# Side-chain substitutions in a minibinder against an integration host factor-like domain

The chosen site on the integration host factor-like helix-two turn-helix domain-containing protein from Micrococcales poses a mixed chemical problem. A binder must accommodate a cluster of arginine and lysine side chains while covering an alanine-rich helix and a partly hydrophobic N-terminal tail. All structures and changes in binding described here were computed, and none was measured.

Target sequence: MSLPALTAEQRQDAARAAVEARLRRAEVKQAVSEGRMSIGEVLAVARTDEAVAKLRVTTLLECLPGIGPVRAGRLVDELGIAPSRRLRGLGVHQSERLARRCAEGVR

Starting binder, a 69-residue helical design: SLDDEIDLYLDIAEFILKKYPDLSKKTVRRARRRLRIVYYNPGGGPSEAFEIAKQALTILYKALAKQQQ

Structure prediction before any mutation:
Amino acid sequence: MSLPALTAEQRQDAARAAVEARLRRAEVKQAVSEGRMSIGEVLAVARTDEAVAKLRVTTLLECLPGIGPVRAGRLVDELGIAPSRRLRGLGVHQSERLARRCAEGVR
Amino acid sequence: SLDDEIDLYLDIAEFILKKYPDLSKKTVRRARRRLRIVYYNPGGGPSEAFEIAKQALTILYKALAKQQQ
């Protein structure tokens, strides 16, 4: 993407903000993969954390031990969640069902 | 990857909206409408989400270009 309209400083600021958001998402993904955060806890954080809210639901589910793209895809399909849905886009009922389903154990 | 590019576009778009609060209300509404679709669209695939995120960022870039002329 060309940025002819932005000064060098503006481009650097935008890049810095993107790196910070990416690092924040990486922290949360690692916490889930290590069992330090549940899916329900991530969904709660996403309500106030812009970087976390942008996570794809399937990306988050793939952080769970033993859950690959196929199983993550099946789970979102089971819950009626679009494959491209991000955490910010989940309705209250979808969020509750997702958290509950993950707490029961994903097969 | 396409997911990484979508994330980047979203991150930049939100940054611009936060950094430049004096963009016209029309510009902000047009960009945010597209960002909302990317976040909430239940039937869209990754390619559709990418194009919509790109549209949002393009709207913001064009507005910044005009503001700085």

Each round was compared with the template, the best design up to that point. Mutations always refer to the binder.

## 1. I6V and F15L

Predicted affinity fell with I6V and F15L, and no reliable complex was obtained. In the binder's first helix, Ile6 had only grazed target Arg86, whereas Phe15 had covered target Asp13, Ala14 and Ala17. Alanines leave a shallow surface that leucine may cover less well than a ring.

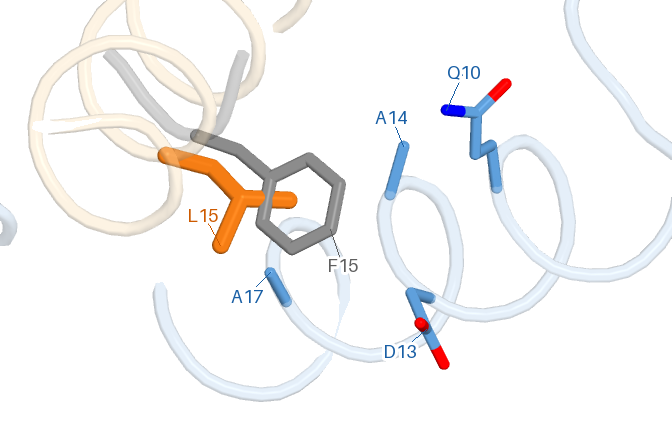
F15L near target Gln10, Asp13, Ala14 and Ala17, with the old side chain gray, the new one orange and target residues blue. Each close-up shows one of several predicted models, with close polar atoms joined by dashes; the text counts only contacts that most of the models share.

## 2. Y9H and F15L

Pairing Y9H with F15L weakened the modelled interaction and left the binder's placement uncertain. Tyr9, also in helix 1, had rested on target Met1, for which histidine is a more polar partner. The recurrence of F15L cast suspicion on it without isolating it.

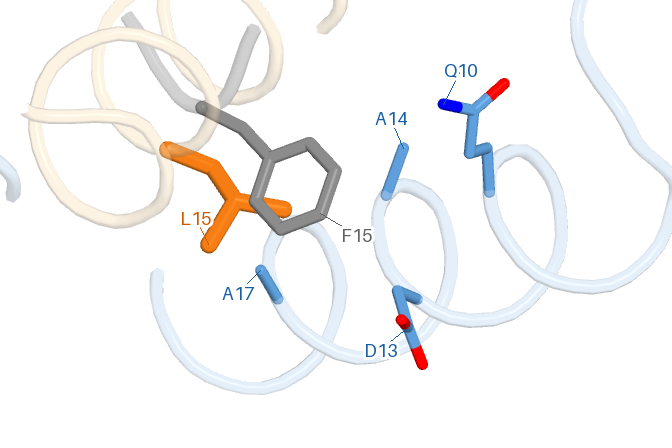
F15L beside target Gln10, Asp13, Ala14 and Ala17.

## 3. L10M and Y40F

L10M and Y40F left predicted affinity about level, and neither was kept. Binder Met10 lay against target Lys54 and Arg86 as leucine had. In helix 2, Phe40 preserved the backbone hydrogen bond to target Arg85 and the packing on Gly89, suggesting that the tyrosine hydroxyl was dispensable. Binder Glu14 gained a salt bridge to target Arg88.

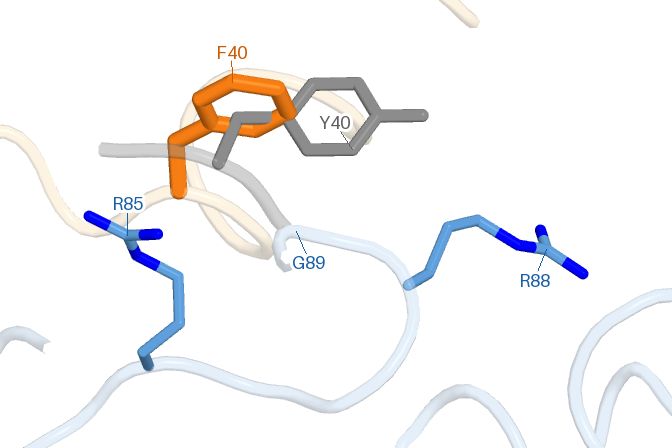
Y40F with target Arg85, Arg88 and Gly89.

## 4. Y39Q and A65I

The modelled interaction became weaker with Y39Q and A65I, which gave no dependable binding geometry. Tyr39 of helix 2 had packed against target Lys54, Arg86 and Arg88, while Ala65 of helix 3 had no stable contact. Glutamine offers these cations neither an aromatic face nor a negative charge, a possible cause of the decline.

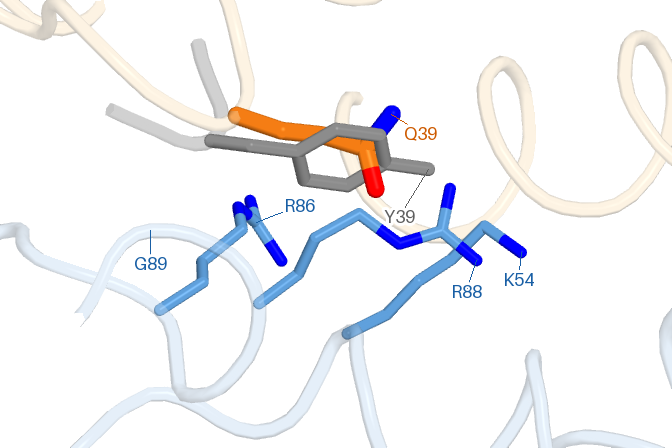
Y39Q among target Lys54, Arg86, Arg88 and Gly89.

## 5. Y9L and L10M

With Y9L and L10M, predicted affinity was essentially unchanged, so the template stood. Binder Met10 again reproduced the leucine contacts. Binder positions 9 and 61 both lost touch with target Met1, while binder Lys18 formed a salt bridge with target Glu50. Either the Met1 contacts mattered little or the new ion pair offset their loss.

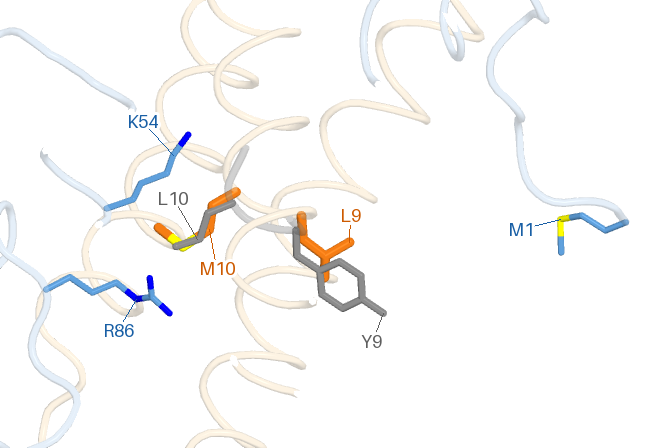
L10M and Y9L near target Met1, Lys54 and Arg86.

## 6. D7E and E14D

D7E and E14D lowered predicted affinity, and the binder could not be positioned with confidence. In helix 1, Asp7 had formed a salt bridge with target Arg86, and Glu14 had lain against target Lys54 near Glu50. Both mutations conserved charge, so altered reach may have been responsible.

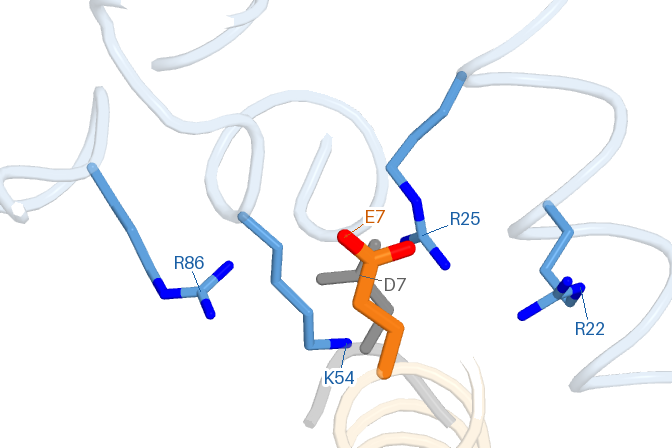
D7E with target Arg22, Arg25, Lys54 and Arg86.

## 7. D11Q and G44Q

After D11Q and G44Q, the modelled interaction was weaker and its geometry unresolved. Binder Asp11 had sat against target Ala18 and Ala21 while forming salt bridges to Arg25 and Lys54, which a neutral amide cannot make. Binder Gly44 had no lasting contact, although replacing a loop glycine can strain the backbone.

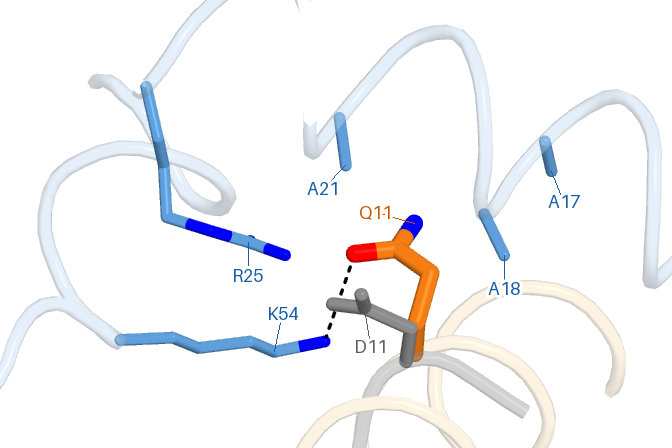
D11Q beside target Ala18, Ala21, Arg25 and Lys54.

## 8. F15I and L57F

Predicted affinity dropped when F15I was combined with L57F, and no trustworthy arrangement emerged. Like leucine, isoleucine removed the ring that had covered the target's alanine-rich helix. Phenylalanine also added bulk in helix 3, where Leu57 had touched target Met1, so either change could have contributed.

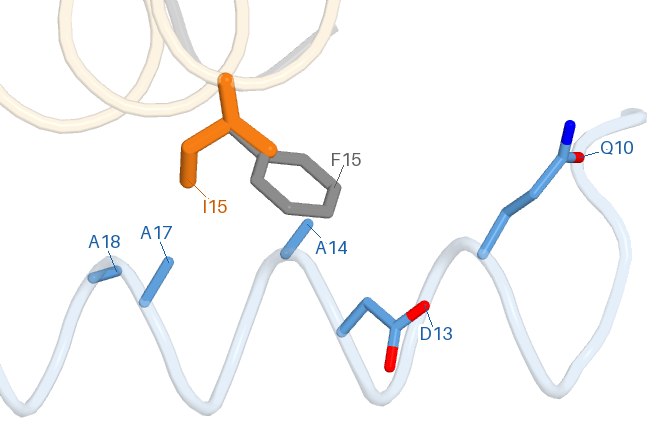
F15I facing target Asp13, Ala14 and Ala17.

## 9. Y39D and Y40R

Y39D and Y40R raised predicted affinity greatly, and this design became the template. Binder Asp39 gave up the tyrosine's packing on target Lys54 and Arg86, stayed against Arg88, and gained a main-chain to main-chain hydrogen bond with Arg86. Binder Arg40 kept the backbone bond to target Arg85 but left Gly89. Target Lys54 switched its salt bridge from binder Asp11 to Glu14.

Closer backbone pairing and an acid among cations could explain the gain. The contacts did not explain any benefit from Arg40, whose charge lay near that of target Arg85.

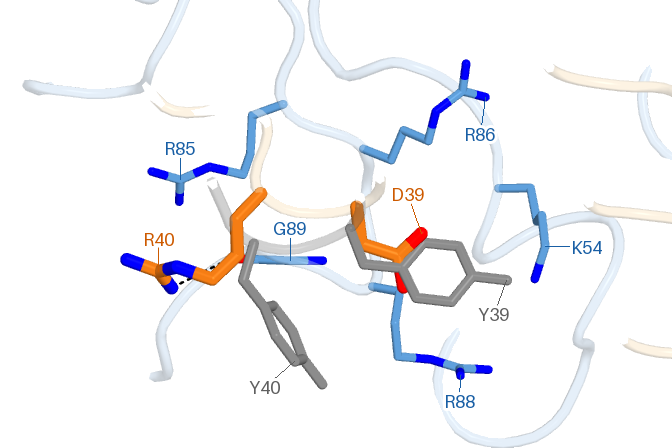
Y39D and Y40R with target Lys54, Arg85, Arg86, Arg88 and Gly89.

## 10. E14D and D39Y

E14D with the reversion D39Y made little difference to the modelled interaction, and the template was retained. Binder Asp14 formed salt bridges to target Lys54 and Arg88, and binder Asp11 regained its bridge to Lys54. Tyr39 recovered its packing, hydrogen-bonded to target Arg88 and kept the main-chain bond to Arg86. That bond therefore did not require aspartate. Arg40 may have contributed to the preceding gain, or the added contacts may have compensated for losing Asp39.

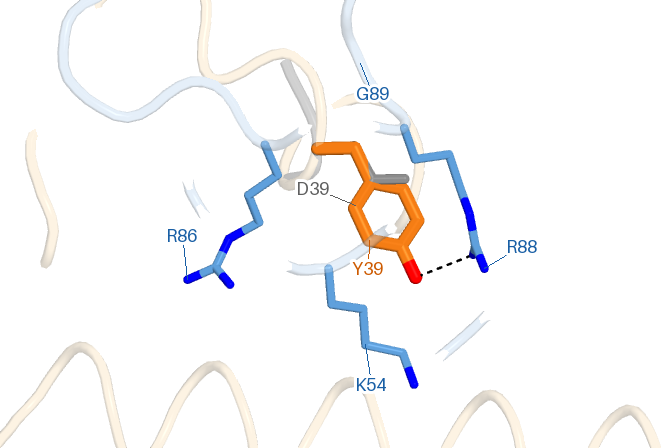
D39Y among target Lys54, Arg86, Arg88 and Gly89.

## 11. D3W and F15I

D3W and F15I caused a steep fall in predicted affinity, with no credible complex. Tryptophan removed the salt bridge from binder Asp3 to target Arg56 and put a bulky ring at the start of helix 1. Once more, an aliphatic residue at position 15 accompanied a decline.

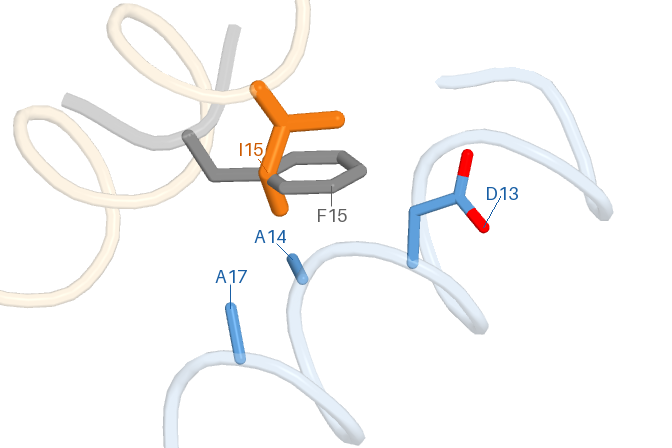
F15I near target Asp13, Ala14 and Ala17.

## 12. D11E and Q68E

The modelled interaction grew much weaker with D11E and Q68E, and the docking was uncertain. Glutamate, like glutamine earlier, may be too long for the space that binder Asp11 occupied beside target Ala18 and Ala21. Near the binder's C-terminus, Q68E charged an amide that had hydrogen-bonded to target Gln10.

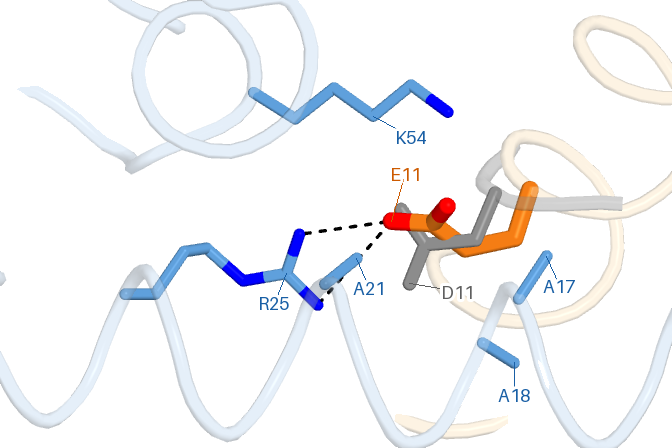
D11E with target Ala18, Ala21, Arg25 and Lys54.

## 13. L8E and Y61M

Predicted affinity rose with L8E and Y61M, and both were carried forward. Binder Glu8 only brushed target Met1 and Ala18. In helix 3, Met61 packed on target Leu3 and Leu6 as tyrosine had, and binder Ile12 gained contact with Met1. Flexible methionine may fit the leucines better, and glutamate may complement the target's positive charge, but these small contact changes did not settle the cause.

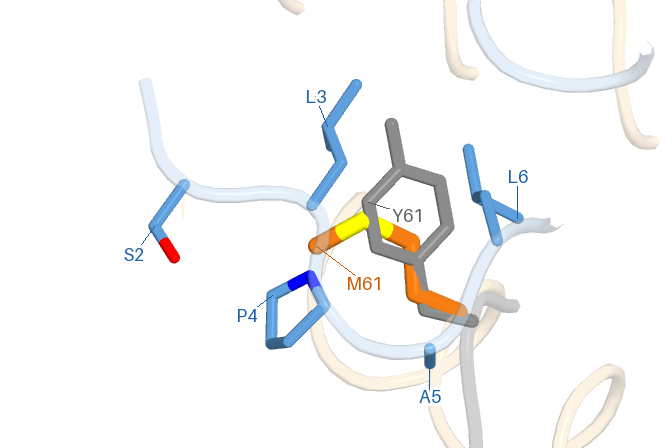
Y61M along the target tail from Ser2 to Leu6.

## 14. D7E and F15K

D7E and F15K sharply weakened the modelled interaction. Binder Glu7 kept the salt bridge to target Arg86 and added one to Arg25, while binder Asp3 also paired with Arg86. Lys15, however, touched only target Ala17, losing Asp13 and Ala14. Binder Asp11 and Ile12 also lost contact with target Ala18 and Met1, respectively. The extra ion pairs apparently could not make up for the lost packing.

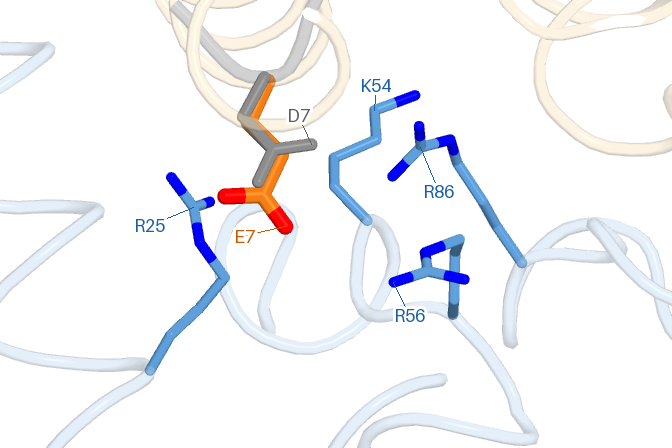
D7E among target Arg25, Lys54, Arg56 and Arg86.

## 15. D3Q and Q68N

A stronger modelled interaction followed D3Q and Q68N, giving a new template. Binder Gln3 remained against target Arg56 and traded the salt bridge for hydrogen bonds to both Arg56 and Arg86. The shorter binder Asn68 kept the bond to target Gln10 and added one to the backbone of Ala5. Each end of the binder thus gained a hydrogen-bond partner, and either could have helped.

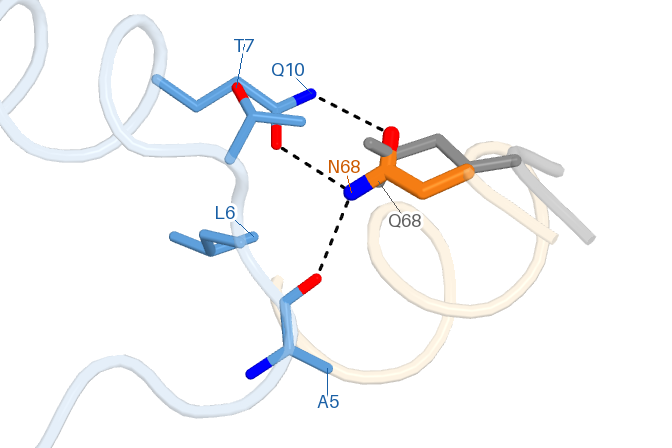
Q68N beside target Ala5, Leu6, Thr7 and Gln10.

## 16. D39Q and N68W

With D39Q and N68W, predicted affinity fell substantially and no well-defined complex remained. In this template, binder Asp39 had a salt bridge to target Lys54, which glutamine could not retain. Tryptophan also removed the small amide that had linked target Ala5 and Gln10.

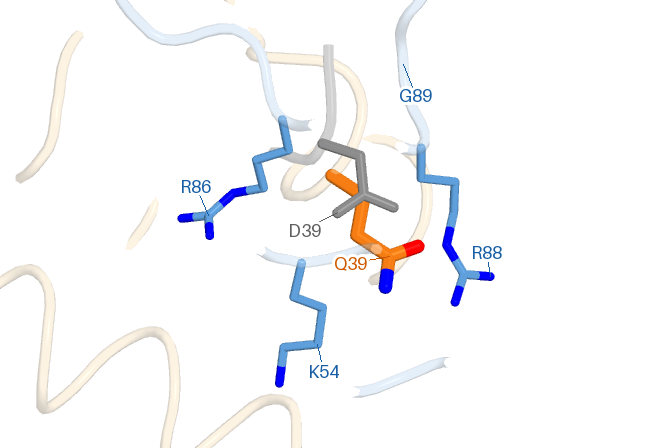
D39Q with target Lys54, Arg86, Arg88 and Gly89.

## 17. F15H and P42D

F15H and P42D held predicted affinity roughly steady and were not adopted. Binder His15 lost target Ala14 but packed on Asp13 and Ala17 and hydrogen-bonded to Asp13. In the binder's loop, Asp42 formed a salt bridge with target Arg85, where proline had made no stable contact. Binder Lys19 also paired with target Asp13, while binder Asp39 approached the like-charged Glu50. A flat ring may suffice at position 15, although the new ion pairs could have masked a cost.

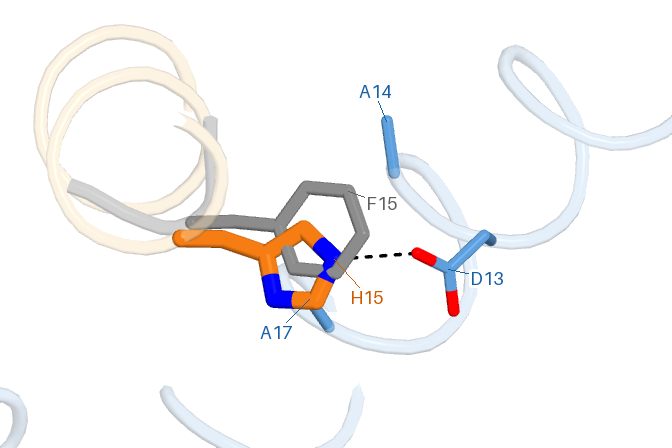
F15H against target Asp13, Ala14 and Ala17.

## 18. L10G and E14R

L10G and E14R made the modelled interaction far weaker, leaving no convincing placement. Glycine removed the side chain that had packed on target Lys54 and Arg86, and it tends to destabilize helices. Arginine might have complemented target Glu50, but it replaced the partner in a salt bridge to Lys54 with another cation.

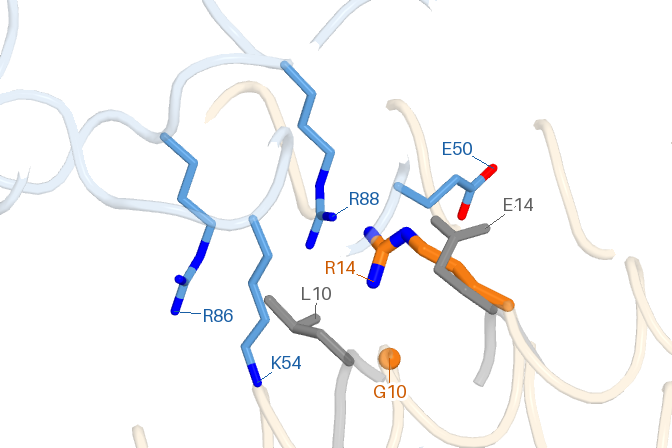
E14R and L10G near target Glu50, Lys54, Arg86 and Arg88.

## The final design

The best design came from round 15 and carried D3Q, L8E, Y39D, Y40R, Y61M and Q68N. Its interface was modelled with confidence, and its predicted affinity was far above that of the starting binder.

Final sequence: SLQDEIDEYLDIAEFILKKYPDLSKKTVRRARRRLRIVDRNPGGGPSEAFEIAKQALTILMKALAKQNQ

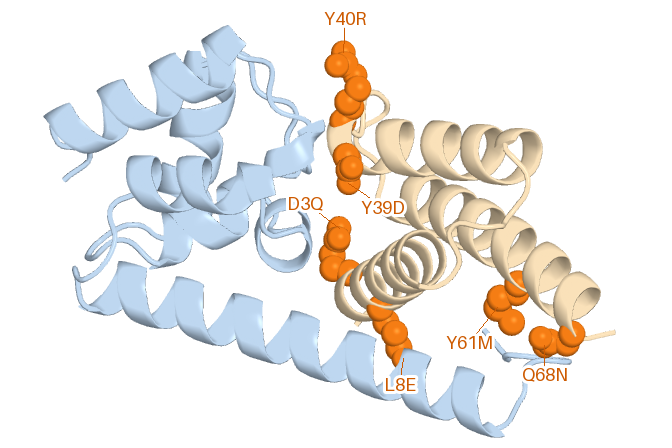
The final complex, with the target pale blue, the binder pale orange and side chains that differ from the start shown as orange spheres.

## What the predictions favor

Because mutations came in pairs, these preferences remain inferences. At the target's basic cluster, the predictions favored aspartates at binder positions 7 and 11 for Arg86 and Arg25, an acid at 14 for Lys54, glutamine at 3 for Arg56 and Arg86, and leucine or methionine at 10. Backbone bonds from positions 39 and 40 held the target's Arg85–Arg86 loop, with aspartate or tyrosine at 39 and arginine at 40 in the best-performing designs.

On the target's alanine-rich helix, the models preferred phenylalanine, or possibly histidine, at binder position 15. Along the tail, they favored methionine at 61 against Leu3 and Leu6, and asparagine at 68 between Ala5 and Gln10.

The substitutions to avoid, each seen only in designs predicted to bind more weakly, included aliphatic residues or lysine at 15, longer side chains at 7 or 11, glutamine at 39, tryptophan at 3 or 68, glycine at 10 and arginine at 14. Additional salt bridges did not by themselves ensure higher predicted affinity, and the best design combined its charge pairs with close packing and backbone hydrogen bonds.